Fitting a helical minibinder to a DUF1854 protein

The site on the DUF1854 domain-containing protein from an unclassified Limnohabitans poses a mixed chemical problem. Its strands and loops expose greasy side chains next to arginines, glutamates and bare backbone groups. A binder must cover the nonpolar patches without burying polar atoms that have no partner.

Target sequence: MTQLMNFQFDQGSSGRWFYVSAEGRQHDNVLAVRSFPVAAPEEGIAIVDVDGKELLWISHLNLLTEALRANILKAMAQREFMPQILKLYGVSGFVAPSTWDIETDRGRTKLLLKGEEDIRRLSGTVLLVTDGHGVQFLIRDLAQMDRHSRKLLDRFL

Starting sequence of the 65-residue binder: MTEEELEELLEEYVRDPSLRRQIRRLFRRGILTSEMAEDIFIRYAAFPPDANEEFYRRVGERLER

A model of the two together, with the target as the first chain:
Amino acid sequence: MTQLMNFQFDQGSSGRWFYVSAEGRQHDNVLAVRSFPVAAPEEGIAIVDVDGKELLWISHLNLLTEALRANILKAMAQREFMPQILKLYGVSGFVAPSTWDIETDRGRTKLLLKGEEDIRRLSGTVLLVTDGHGVQFLIRDLAQMDRHSRKLLDRFL
Amino acid sequence: MTEEELEELLEEYVRDPSLRRQIRRLFRRGILTSEMAEDIFIRYAAFPPDANEEFYRRVGERLER
């Protein structure tokens, strides 16, 4: 028998989130954070305060009522702006600064690469690319990229 | 992810030696998968390490239960 979690998580008039524990204690200016946004997006979610202190651990989204789940998802989506690059259509040049025409899970867009130092290899297959506006773009798996995208990327690696 | 790649990322991103040891232990035991480890380092690369250290210490404690 799965018991649903009992707490309140709502957006105030300022647009900021607050959390009320099952005991009735209210915490303002809270965030909902995924531990593993890609590997396990529905597991290991924490409500934290502004200092990063954990206020509540949610082991899985299925422990929440539909209303709570919707609010938690909304709060996380408002903070998550790490688009995943699915494809490179083209680049303006192979010497930075270079504008990349890319497909992402958030739609097609252009990425301004100011310098090669903004490409960070996290593993043999994972790249993090910071654009000129500070947006973090993720290549989750280089091995799964199509041949054209790989050919373009290789010129910068 | 290889163990060698994990060590490079731990040295670069994770400041707390005890957290490095915990992450390494969880990875060697197969509890922390390569994809989970990648998620951790994506967060470290995108955000300041102070907030990440305490957060992932607690995540690690939960994973060991």

All structures and changes in binding described here are computed, and none is measured. Every substitution is in the binder. Each mutant is built on, and compared with, the reference, the best design up to that point.

The first mutant combines E5->Q, L9->I, D39->N and I40->K. In helix 1, E5 hydrogen-bonds to the backbone of target G124 and L9 rests on target L122. In helix 3, I40 touches target F36, while D39 lies along target F36 to V38, bonds to the backbone of V38 and A39, and pairs with R140. The mutant scores far below the reference and yields no reliable model of the complex. Neutralizing D39 and putting a charge beside target F36 are both plausible causes.

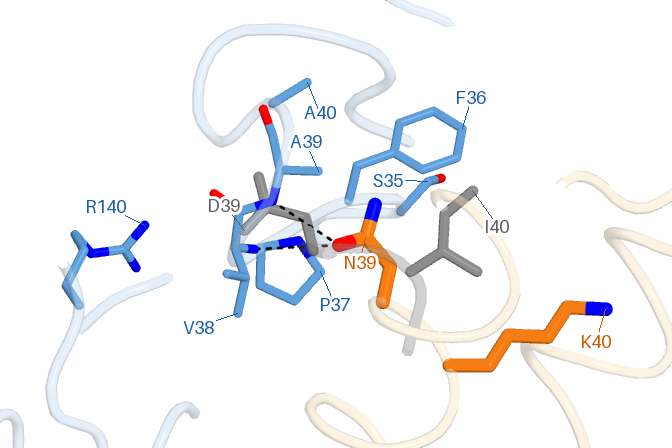
D39->N and I40->K near target F36, V38, A39 and R140, with old side chains gray, new ones orange and target residues blue. In every panel, a dashed line is a polar contact in that particular model; some don't hold up in repeat predictions, and the text doesn't count them.

E8->R reverses the charge of a helix 1 residue that has no consistent contact with the target. It comes out far ahead in the prediction and becomes the reference. The arginine only grazes target R121 and L122, so the contacts do not explain the size of the gain.

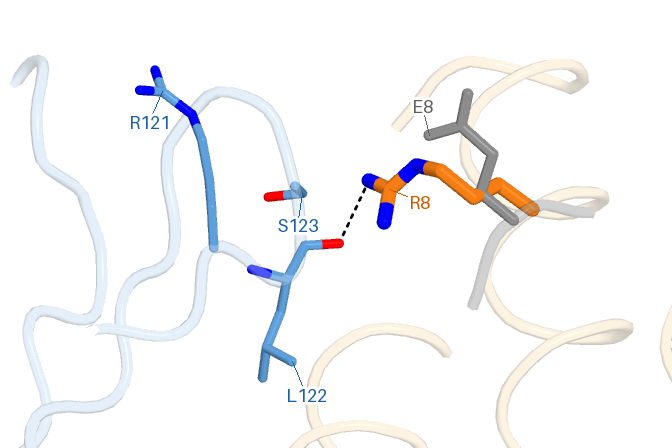
E8->R beside target R121, L122 and S123.

F47->Y adds a hydroxyl to a loop residue with no settled partner on the target. The score is essentially unchanged, and the reference stays. The tyrosine finds no partner either, and binder Y13 loses its packing against target R120 at no evident cost.

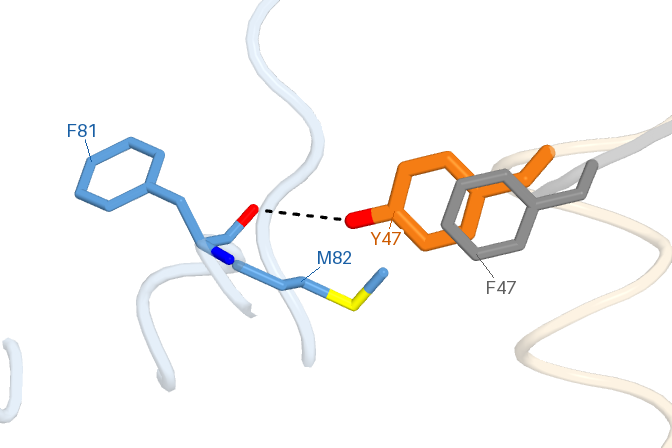
F47->Y near target F81 and M82.

Another mutant carries L9->F, L32->I, D39->N and Y56->G. L9 covers target L122, the loop residue L32 touches target F36, D39 holds the target backbone and R140, and Y56 in helix 4 hydrogen-bonds to the backbone of target S35. It underperforms badly in silico, with no dependable placement. Polar links on two helices are altered at once, which may be more than the interface can absorb.

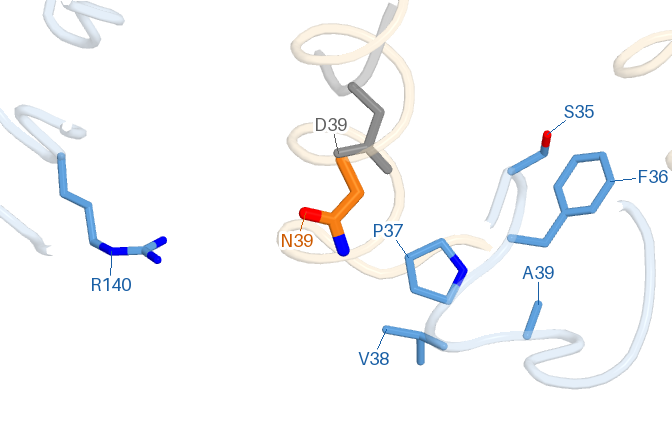
D39->N among target F36, V38, A39 and R140.

L32->W, M36->L, D39->Y and A46->Y are made together. L32, M36 and D39 all meet target F36, and binder A46 brushes target M82, L128 and Q136. The result is far inferior by the score, and its position on the target is uncertain. Three larger rings may crowd the interface, and tyrosine cannot supply the charge of D39.

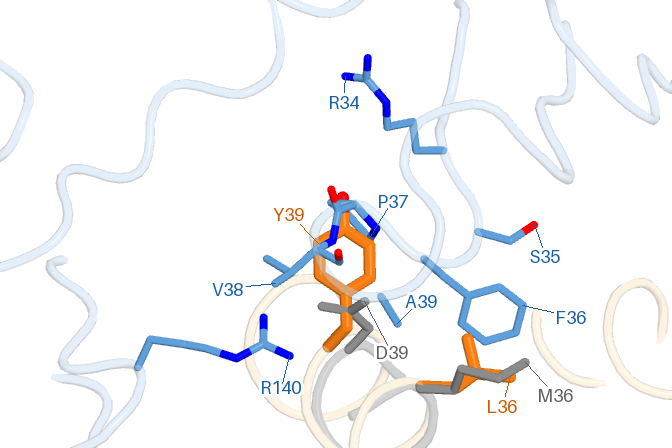
D39->Y and M36->L laid onto the reference pose, near target F36, A39 and R140.

The next set is E38->Q, R43->L, A46->L and R58->Y. E38 lies against target V126 and forms a salt bridge with target R140, R43 skims target V33 and R34, A46 sits near target L128, and R58 leans on target E54. This mutant falls far behind in the prediction. Yet Q38 hydrogen-bonds to target S123 and R140, and L43 meets target P37, L46 target L128 and Q136, and Y58 target K53 and E54. These contacts do not explain the loss, although removing three charges may contribute.

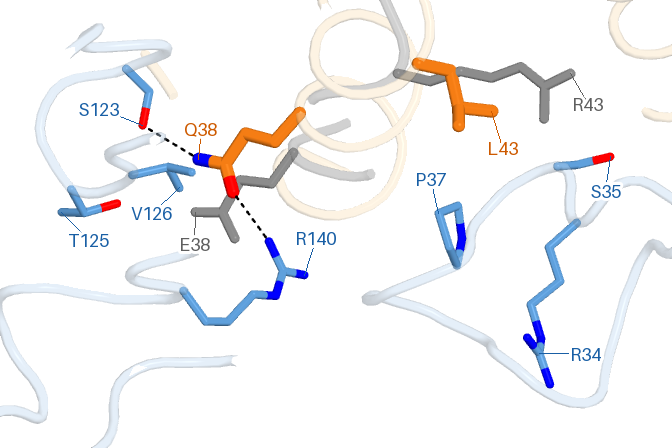
E38->Q and R43->L near target R34, P37, S123, V126 and R140.

F55->R replaces a helix 4 ring that sits on target V33, S35 and A46. It scores below the reference. The arginine keeps only target V33. Binder R43 gains contact with target P37, but V59 loses target S35 and L63 loses target F36. A flexible, charged chain probably seats this helix less well than a flat nonpolar ring.

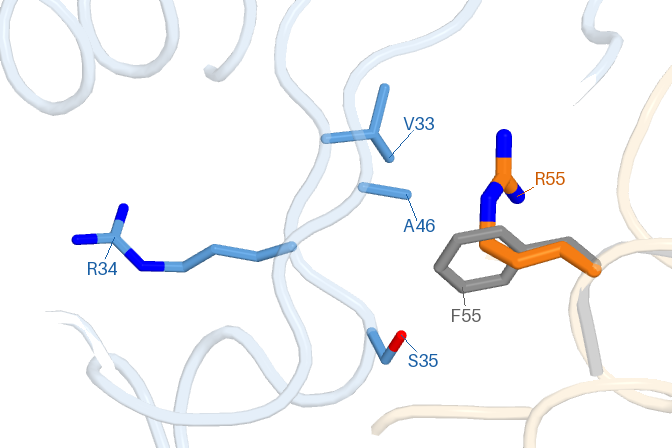
F55->R over target V33, R34, S35 and A46.

R8->T and F55->V shorten both the arginine near target R121 and L122 and the ring over target V33, S35 and A46. The pair is far inferior by the score, and no trustworthy complex emerges. Valine probably covers too little surface, though the loss of R8 could matter as much.

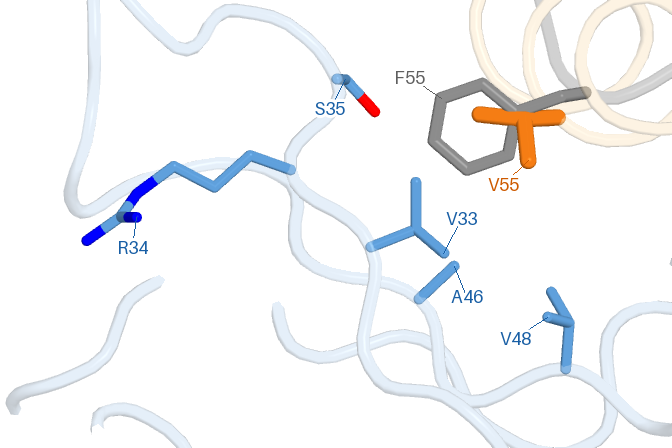
F55->V facing target V33, S35, A46 and V48.

E35->Y, R43->P, A45->F and L63->I come as a group. E35 touches target A39 and makes a backbone hydrogen bond with target R140, and L63 touches target F36. R43 lightly contacts target V33 and R34, as A45 does target R120, L122, L128 and Q136. The mutant comes out far behind in the prediction, without a credible pose. Proline may break helix 3, and phenylalanine may not fit in place of alanine.

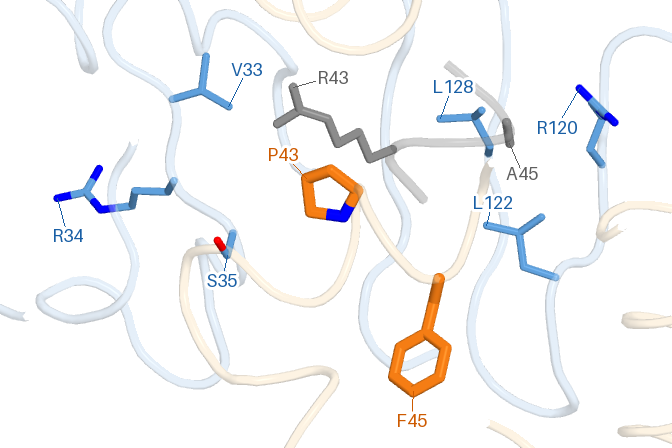
A45->F and R43->P laid onto the reference pose, near target R34, R120, L122 and L128.

E12->P and R62->F each replace one half of a salt bridge, E12 with target R120 and R62 with target E54. R62 also lies against target W57. The mutant scores far below the reference and cannot be placed with confidence. Losing both ion pairs could account for this, as could a proline in helix 1.

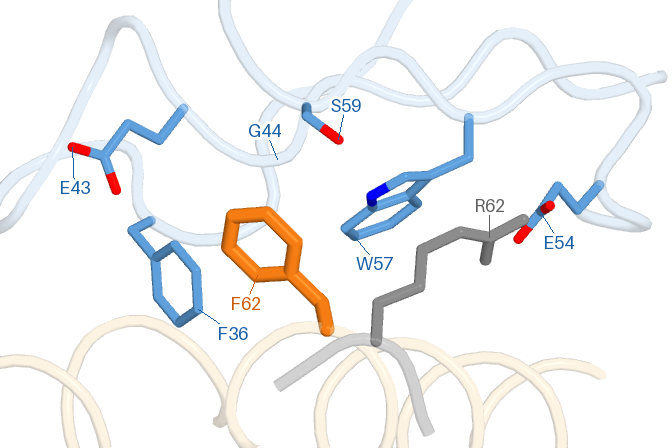
R62->F near target E54 and W57.

L9->F, E11->R, M36->Q and A46->V are then combined. L9 covers target L122, E11 has no regular partner, M36 covers target F36 and A39, and binder A46 lightly meets target M82, L128 and Q136. They underperform heavily in silico, leaving the binding geometry unresolved. A polar amide against target F36 is one suspect among several.

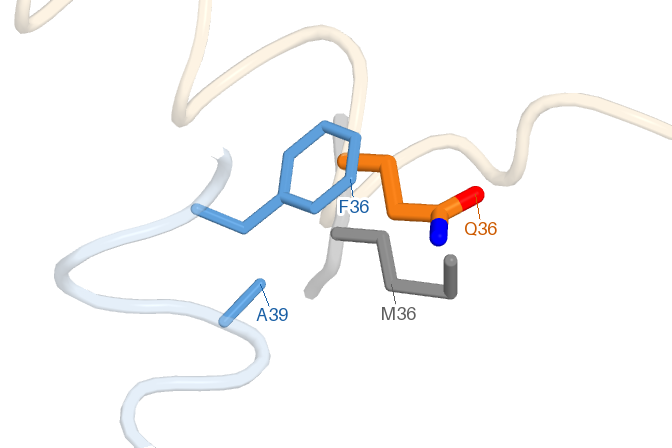
M36->Q beside target F36 and A39.

Y56->F removes just the hydroxyl from the tyrosine that bonds to the backbone of target S35. By the score, it is far inferior. The bond disappears and the ring hardly reaches target S35. Since so little else changes, this hydrogen bond is probably a key anchor.

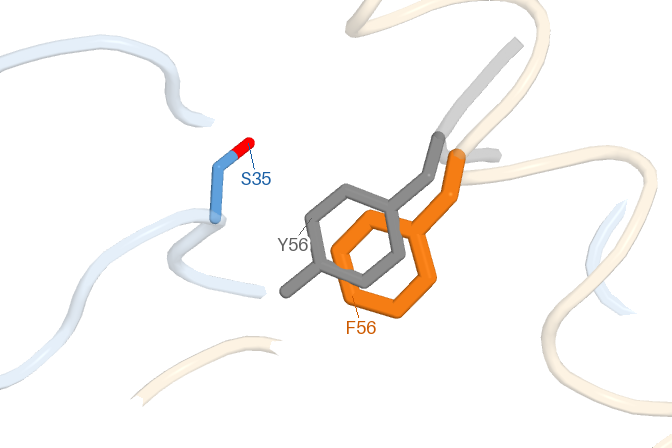
Y56->F next to target S35.

F55->G strips away the side chain covering target V33, S35 and A46. It scores far below the reference and gives no reliable pose. Arginine, which retains some packing, costs less, suggesting that this position needs bulk. Glycine may also loosen helix 4.

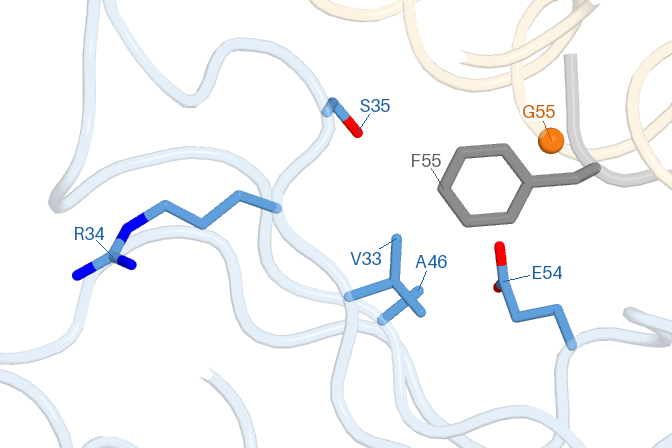
F55->G opposite target V33, R34, S35 and A46.

E12->F, L32->Q, M36->I and E38->Q alter two acids, paired with target R120 and R140 respectively, and two nonpolar residues on target F36. The prediction puts this mutant far behind, with its placement in doubt. Charge pairing and nonpolar cover may both suffer, and their effects cannot be separated.

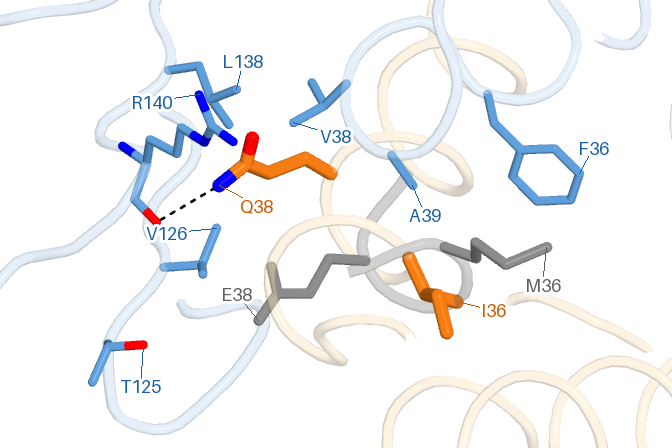
E38->Q and M36->I near target F36, A39, V126 and R140.

Q22->M changes a helix 2 residue that does not engage the target. It scores about level with the reference, which is retained. The methionine makes no lasting contact either, which probably explains the indifference.

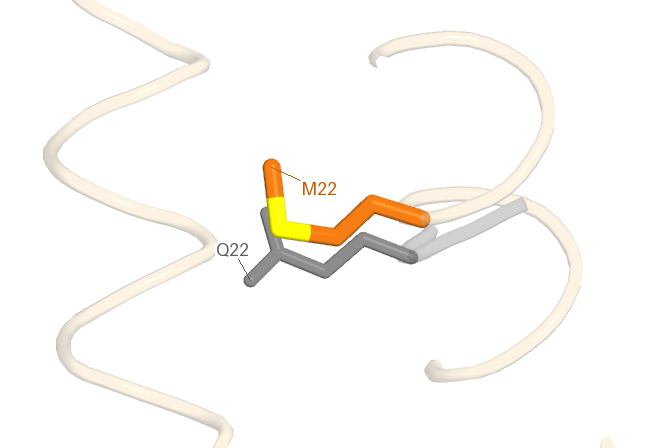
Q22->M, with no target residue close enough to be drawn.

E35->L, M36->I, I40->V and F55->Y affect residues touching target A39 and R140 (E35), target F36 (M36 and I40), and the target V33 patch (F55). Together they underperform severely in silico, and the complex is not modelled convincingly. Isoleucine and valine branch close to the backbone and may fit poorly around target F36, but no substitution is isolated.

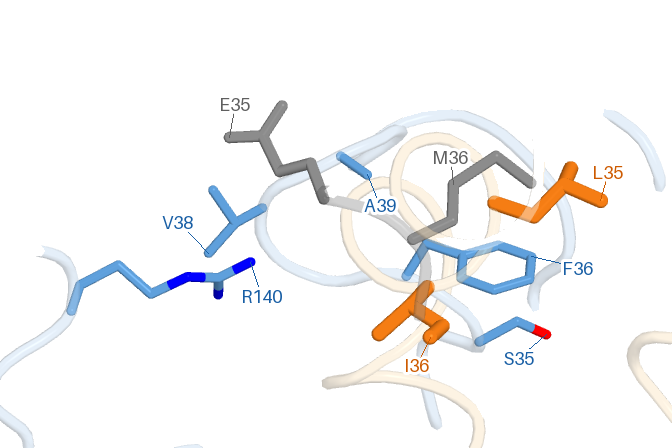
M36->I and E35->L laid onto the reference pose, near target F36, A39 and R140.

E38->D and R43->K preserve both charges. E38 contacts target V126 and pairs with target R140, whereas R43 only skims target V33 and R34. The mutant is superior by the score and becomes the reference. K43 now hydrogen-bonds to the backbone of target R34. D38 keeps target V126 but lacks the salt bridge, and binder Y13 stops packing against target R120. The new backbone bond may outweigh these losses, though either substitution could be responsible.

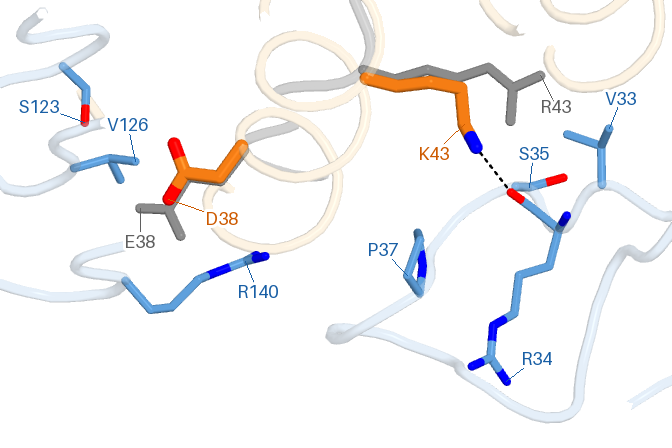
E38->D and R43->K near target R34, P37, V126 and R140.

L32->I, A46->L, F47->Y and A51->I are applied to this new reference, in which L32 touches target F36, A46 touches target L128, F47 rests on target E80 and M82, and A51 is free. The mutant outperforms the reference in silico and replaces it. I32 leaves the target, L46 meets target M82, Y47 lies against target R79 and bonds to its backbone, and I51 reaches target G52. Binder D38 now pairs with target R140, while K43 adds target P37 and F55 adds target R34. Broader coverage is the likely benefit. F47->Y alone was neutral and A46->L appeared in a much poorer mutant, so their value may depend on their neighbors.

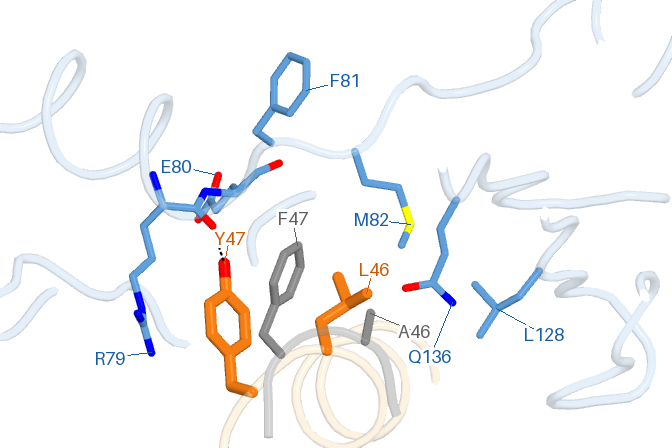
F47->Y and A46->L near target R79, E80, M82 and L128.

This design is the best overall and scores far above the start, with a confidently predicted interface. It carries E8->R, L32->I, E38->D, R43->K, A46->L, F47->Y and A51->I. In its model, R8 hydrogen-bonds to the backbone of target L122, and D38 to target S123 and T125.

Final sequence: MTEEELERLLEEYVRDPSLRRQIRRLFRRGIITSEMADDIFIKYALYPPDINEEFYRRVGERLER

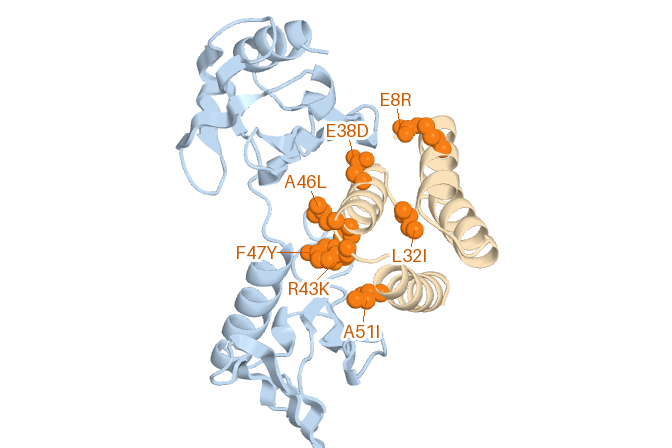
The whole final complex, with the target pale blue, the binder pale orange and the side chains that differ from the start as orange spheres.

The predictions favor a binder that couples nonpolar cover with hydrogen bonds to the target's backbone. The clearest evidence, from single substitutions, supports phenylalanine at binder position 55 over target V33, S35 and A46, tyrosine at 56 bonding to target S35, and arginine rather than glutamate at 8. Grouped substitutions suggest keeping D39 against the target loop and R140, M36 and I40 on target F36, L9 on target L122, and the salt bridges from E12 to target R120 and from R62 to target E54. They also favor D38 with K43, and L46, Y47 and I51 as part of a set that widens the interface. The changes to avoid are shrinking or charging position 55 and removing the hydroxyl at 56, and, less certainly, replacing D39, putting polar groups against target F36 or placing proline in an interface helix.